# Side-chain replacements in a minibinder for a Streptococcus protein

The target is a conserved domain protein from Streptococcus.

Target sequence: MSQDLLVLAQQFSEEDKAILAAIEQRLVFQVFDSQAALALGALLVEEAVAFGEEPAIRMERLSDGAAIFQYIGNSGGERNIGFAERKMAAVRSTGYSSLYSLALLGDNPQFLDLEATLPVAGAIPIRVDGAMVAILGISGLHHGNDHRLLMVALSKYLGVDLPEYEGLII

Starting binder sequence: SREEAWRAALRKKGRKLRRMLEEAYRSPDRFERIRAAIRWFLYEPSEDGFTFSFEDMGEFLEEN

All structures and binding outcomes here are computed predictions, untested by experiment.

## Step 1

Binder Arg35, Tyr43 and Ser53 touch target Gln11, His143 and Gly140, respectively. With R35Q, Y43H and S53V, how would the binder fare against the starting parent sequence?

Result: Likely worse, so the parent stays. No reliable bound structure emerges, leaving the cause unclear.

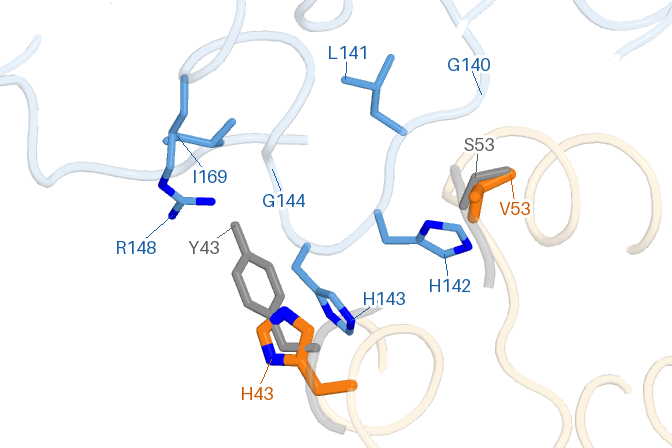
S53V and Y43H near target Gly140 and His143, with old side chains gray, new ones orange and target residues blue. Throughout, dashed lines are the polar contacts of just the one model drawn; the text goes by what most predictions agree on, which may be fewer bonds.

## Step 2

Binder Phe31 rests on target Val7, while Gly58 grazes target Met1. Would swapping in F31A and G58V be an upgrade?

Result: Yes, a large predicted upgrade, and both replacements enter the parent sequence. Ala31 meets target Gln11, and Val58 nestles against target Met1 and Phe83. Valine plausibly fills a hydrophobic gap while alanine lets helix 2 settle, though their contributions cannot be separated.

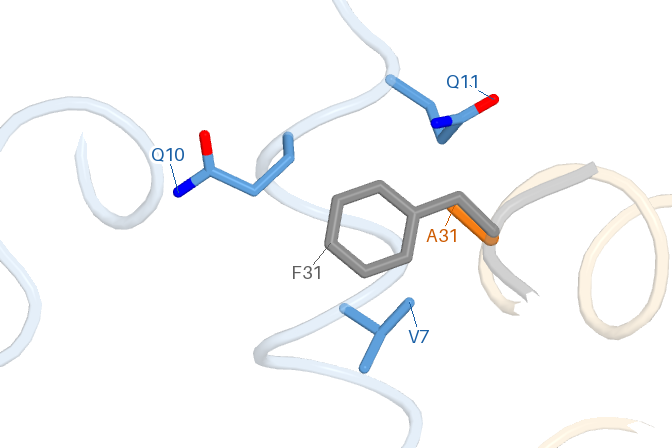
F31A near target Val7 and Gln11.

## Step 3

Binder Ile34 contacts target Val7 and Leu8; Phe54 contacts target Met1, Leu118, Val120 and Ile170. Does a binder with I34K and F54L deserve priority?

Result: Not particularly; predicted binding is about unchanged, and the parent stays. Lys34 trades target Leu8 for a salt bridge with target Asp4. Leu54 keeps target Val120 and Ile170 and adds a backbone hydrogen bond to target Leu141. Gains and losses may cancel.

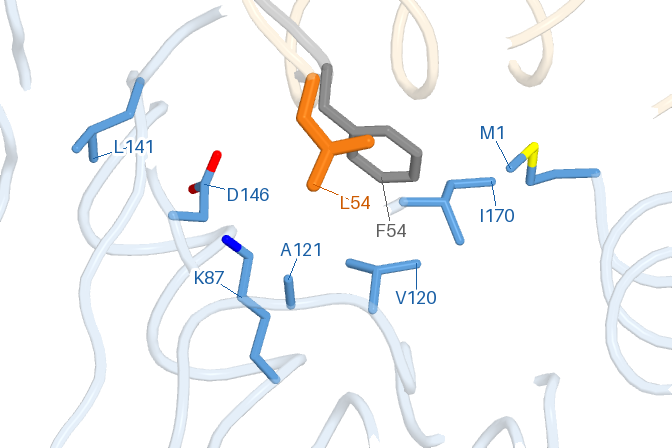
F54L near target Val120, Leu141 and Ile170.

## Step 4

Binder Tyr25 hydrogen-bonds to target Asp4, and Phe54 occupies the target's hydrophobic patch around Val120. Would Y25L with F54E bind better or worse?

Result: Neither; the prediction is about the same, and the parent stays. The binder shifts, with Leu25 touching target Val7 and Glu54 hydrogen-bonding to the target backbone at Leu141, Gly144 and Asn145. These bonds may offset lost packing and repulsion from target Asp146.

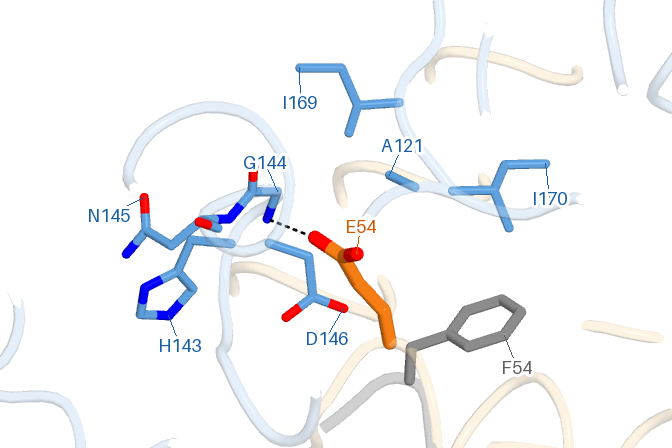
F54E near target Gly144, Asn145 and Asp146.

## Step 5

Binder Ile34 covers target Val7 and Leu8, while Tyr43 lies against target His143 and bonds to its backbone. Do I34R and Y43E raise, lower or preserve binding?

Result: They sharply lower predicted binding and are dropped. Arg34 pairs with target Asp4, binder Tyr25 loses its hydrogen bonds there, and Glu43 scarcely reaches target His143. The salt bridge seems a poor exchange for the lost contacts.

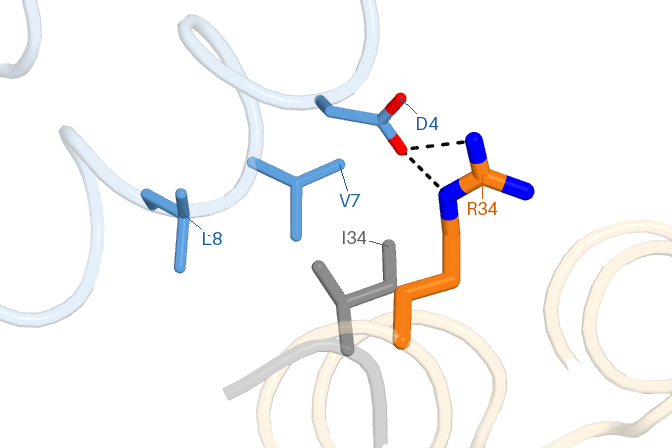
I34R near target Asp4, Val7 and Leu8.

## Step 6

Binder Tyr25 bonds to target Asp4, Ile38 brushes target Leu8 and Ile170, and Asp56 pairs with target Arg79. How would a binder carrying Y25K, I38A and D56E fare?

Result: Likely far worse than the parent sequence, which stays. Lys25 and Glu56 only skim the target, and Ala38 makes no lasting contact. Losing hydrogen bonds and a salt bridge together probably hurts, even though Glu56 keeps the negative charge.

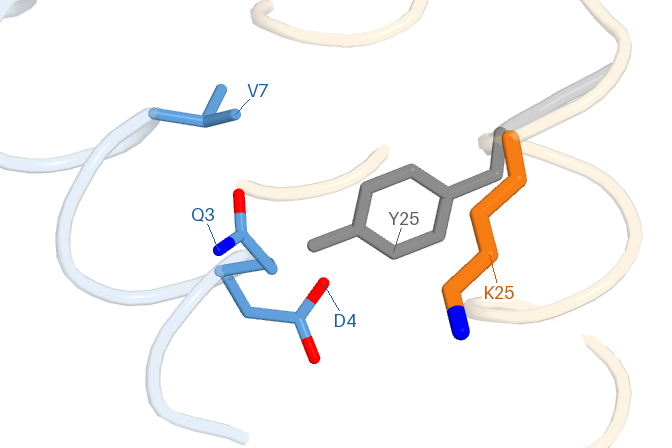
Y25K near target Gln3, Asp4 and Val7.

## Step 7

Binder Leu42 grazes target His143, Phe54 fills the hydrophobic patch, and Glu55 pairs with target Lys87 near target Asp146. Would L42T, F54I and E55N be an upgrade?

Result: Yes, a predicted upgrade, and all three carry forward. Thr42 remains peripheral, Ile54 touches only target Ile170, and Asn55 hydrogen-bonds to target Asn80 and Ser139. These bonds may compensate for the lost salt bridge, but the contacts do not identify the source of the gain.

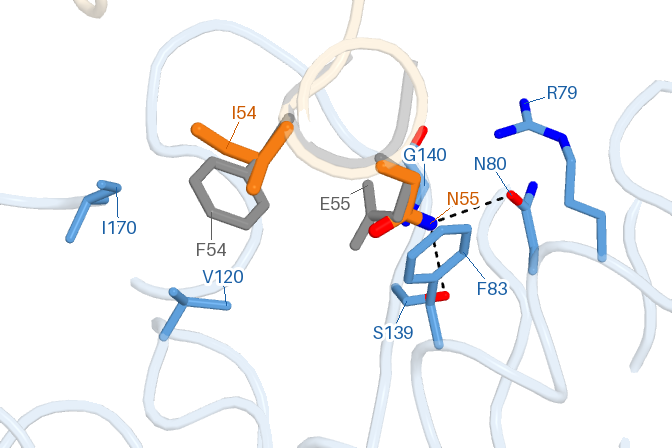
E55N and F54I near target Asn80, Ser139 and Ile170.

## Step 8

Binder Tyr25 bonds to target Gln3 and Asp4, Thr51 touches target His142 and His143, and Asn55 bonds to target Asn80 and Ser139. Should a variant with Y25L, T51Q and N55Y take priority?

Result: No; predicted binding falls steeply, so the parent stays. Leu25 retains only target Val7, Gln51 disengages, and Tyr55 reaches target Lys87 and Asp146 as the binder shifts. Since step 4 tolerates Y25L, tyrosine's bulk or the lost loop contacts are likelier causes.

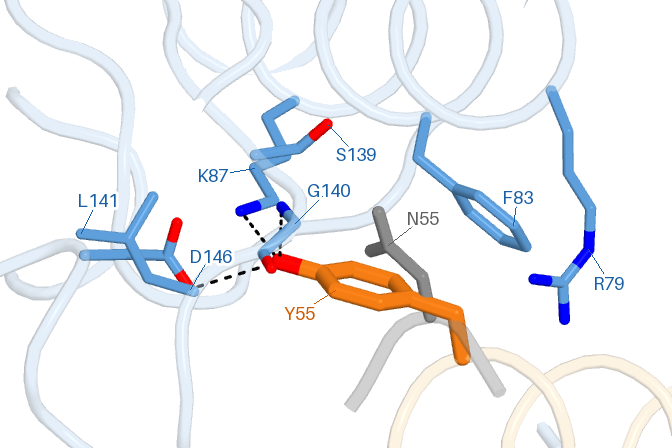
N55Y near target Phe83, Lys87 and Asp146.

## Step 9

Binder Arg35 leans on target Leu168, and Ser53 on target Gly140. Would R35M with S53W bind better or worse?

Result: Far worse in the prediction, and neither is kept. The binder cannot be placed with confidence. Tryptophan may be too large to sit beside the target loop, but no contacts confirm this.

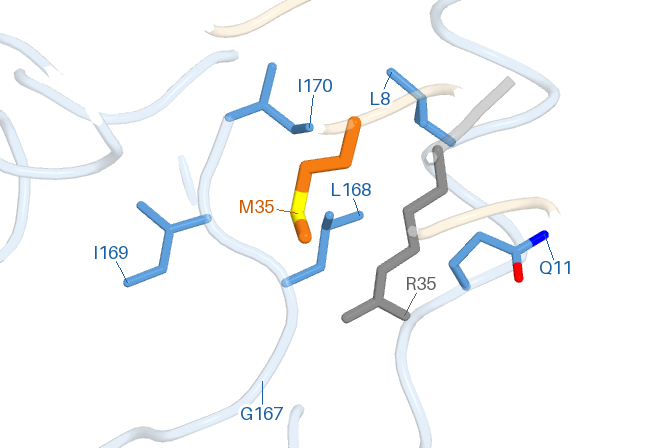
R35M near target Leu8, Gln11 and Leu168.

## Step 10

Binder Arg35 touches target Leu168, while Asn55 bonds to target Asn80 and Ser139. Do R35L and N55E raise, lower or preserve binding?

Result: They raise predicted binding and join the parent sequence. Leu35 keeps the contact with target Leu168, and Glu55 restores the salt bridge to target Lys87. Leucine plausibly suits its nonpolar neighbor better than arginine does, although neither replacement is tested alone.

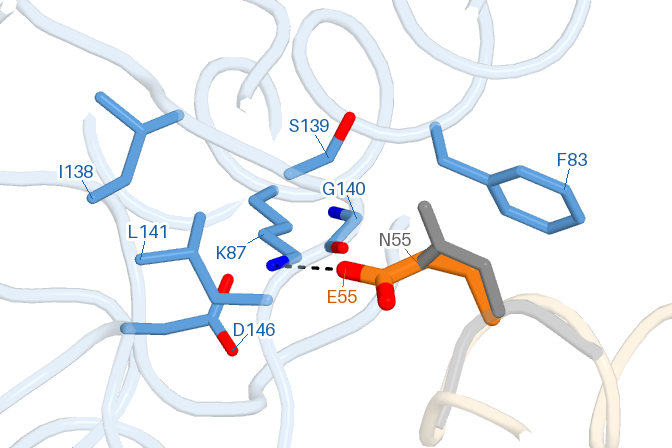
N55E near target Lys87, Gly140 and Asp146.

## Step 11

Binder Tyr43 holds target His143, Ser53 touches target Gly140, and Leu61 grazes target Met1 and Asp4. How would the binder fare with Y43E, S53T and L61M?

Result: Likely on par with the parent sequence, which stays. Glu43 largely releases target His143, while Thr53 adds target His142 and Met61 settles on target Met1. The added packing may balance the loss.

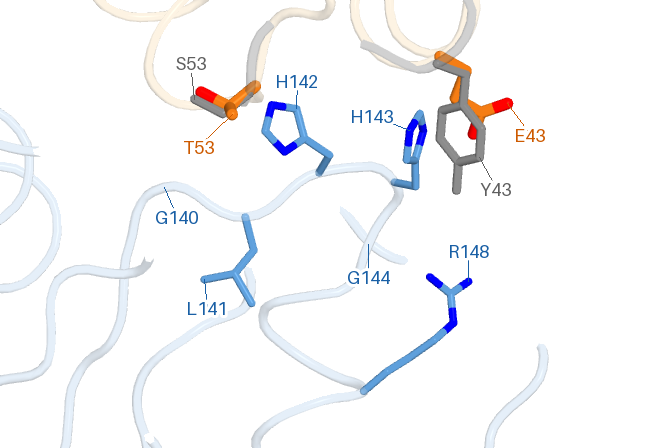
S53T and Y43E near target Gly140, His142 and His143.

## Step 12

Binder Leu21 and Phe52 brush target Asp4 and His142, respectively, and Glu59 pairs with target Arg79. Would swapping in L21T, F52E and E59R be an upgrade?

Result: No, a large predicted downgrade, and all are dropped. There is no dependable bound structure to interpret. Arg59 might repel target Arg79, or losing two hydrophobic side chains might unsettle the binder's fold.

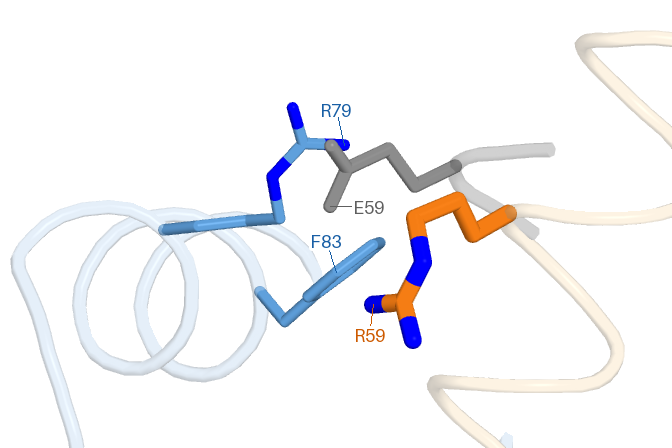
E59R near target Arg79 and Phe83.

## Step 13

Binder Arg19 has no stable target contact, Tyr25 bonds to target Asp4, and Ile34 covers target Val7 and Leu8. Should R19A, Y25R and I34R take priority?

Result: No; predicted binding falls, and the parent stays. Neither Ala19 nor Arg25 engages the target, and Arg34 exchanges target Leu8 for a salt bridge to target Asp4. As in step 5, that pairing apparently cannot repay the lost packing and hydrogen bonds.

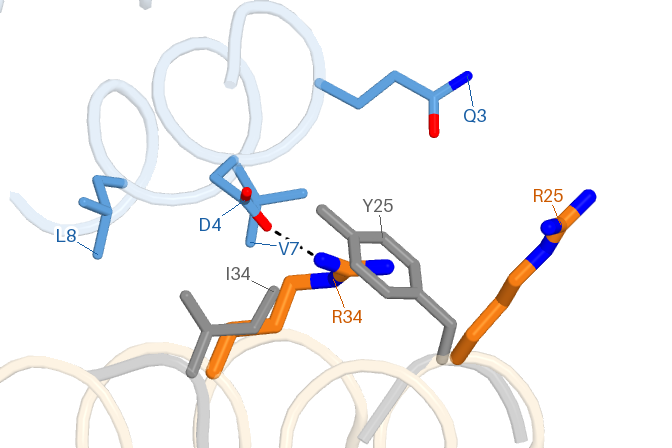
I34R and Y25R near target Asp4, Val7 and Leu8.

## Step 14

Binder Phe52 lightly contacts target His142, and Leu61 skims target Met1 and Asp4. Would F52A with L61V bind better or worse?

Result: It is predicted to bind worse, so the parent stays. Ala52 remains marginal, and Val61 rests on target Met1. These contacts do not explain the decline; the larger side chains may support the binder's own shape.

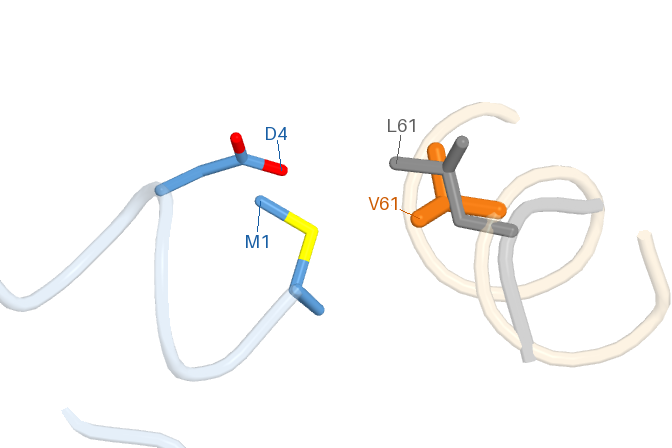
L61V near target Met1 and Asp4.

## Step 15

Binder Ala31 meets target Gln11, and Ile34 covers target Val7 and Leu8. Do A31I and I34E raise, lower or preserve binding?

Result: They greatly lower predicted binding and are discarded. Both new side chains touch target Val7, but Glu34 leaves target Leu8 and sits near target Asp4, where binder Tyr25 loses contacts. Repulsion between the acids probably contributes, perhaps alongside crowding by Ile31.

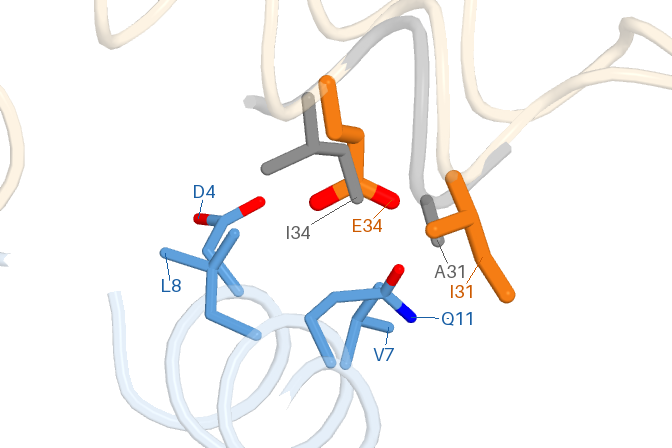
I34E and A31I near target Asp4, Val7 and Gln11.

## Step 16

Binder Leu35 touches target Leu168, and Ser53 touches target Gly140. How would a binder carrying L35I and S53A fare?

Result: Likely level with the parent sequence, which stays. Both contacts persist, and Ile35 also reaches target Leu8 and Gln11. Keeping one side chain hydrophobic and the other small appears sufficient.

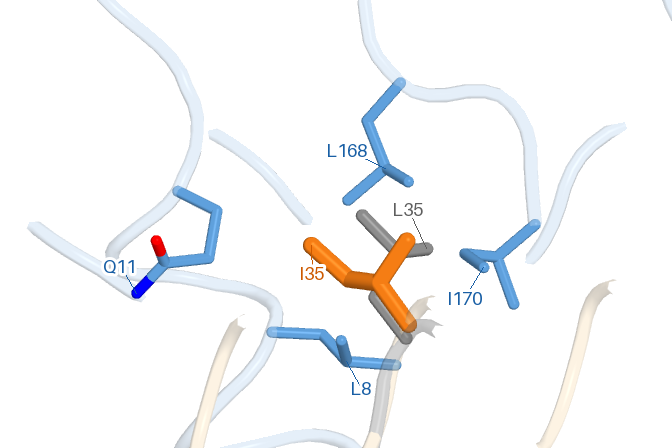
L35I near target Leu8, Gln11 and Leu168.

## Step 17

Binder Leu21 grazes target Asp4, while Glu59 pairs with target Arg79 and touches target Phe83. Would L21I and E59M be an upgrade?

Result: No, more of a wash in the prediction, and the parent stays. Ile21 remains peripheral, and Met59 lies against target Arg79 and Phe83. Binder Asp56 also loses its salt bridge, but packing by Met59 and binder Trp6 on target Arg79 may compensate.

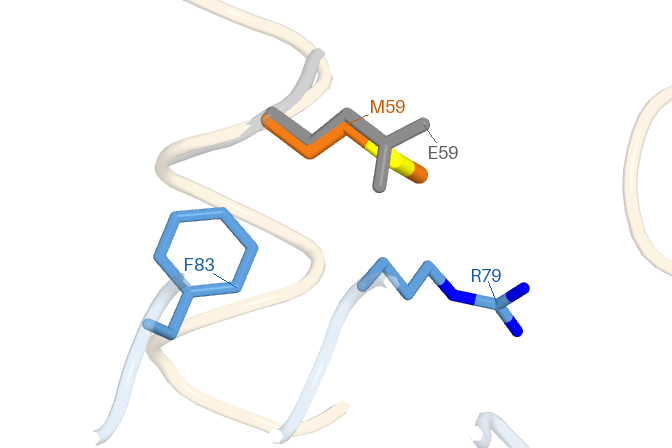
E59M near target Arg79 and Phe83.

## What the predictions favor

The best design comes from step 10. It carries F31A, R35L, L42T, F54I and G58V and is predicted to bind far better than the start.

Final binder sequence: SREEAWRAALRKKGRKLRRMLEEAYRSPDRAERILAAIRWFTYEPSEDGFTFSIEDMVEFLEEN

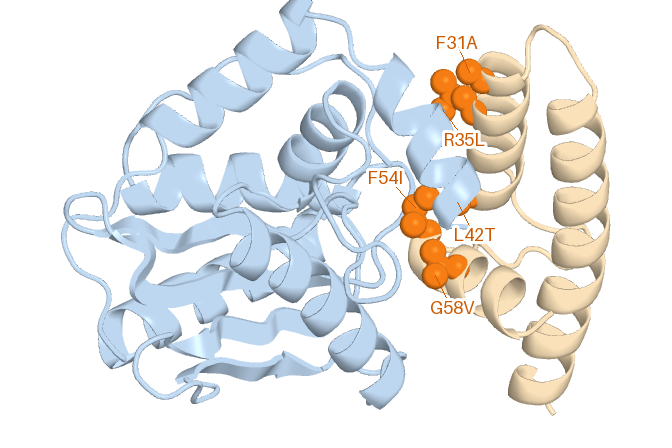
The final complex, with the target pale blue, the binder pale orange and side chains that differ from the start as orange spheres.

Because replacements come in groups, each preference is an inference. Along the target's first helix, the predictions favor binder Tyr25 for hydrogen bonding, a small residue at 31 and hydrophobic Ile34. Leucine or isoleucine at binder position 35 suits target Leu168.

On binder helix 3, they favor Val58 against target Met1 and Phe83, and glutamate or asparagine at 55 near target Ser139. Binder Ile54 covers target Ile170, though that position accepts varied chemistry. Binder acids at 56, 59 and 62 complement target Arg79 and Arg86, with methionine also tolerated at 59.

The predictions argue against binders with arginine or glutamate at 34, a positive charge at 25 or 59, or a bulky aromatic at 53 or 55. They also favor keeping binder Phe52, despite its slight contact with the target.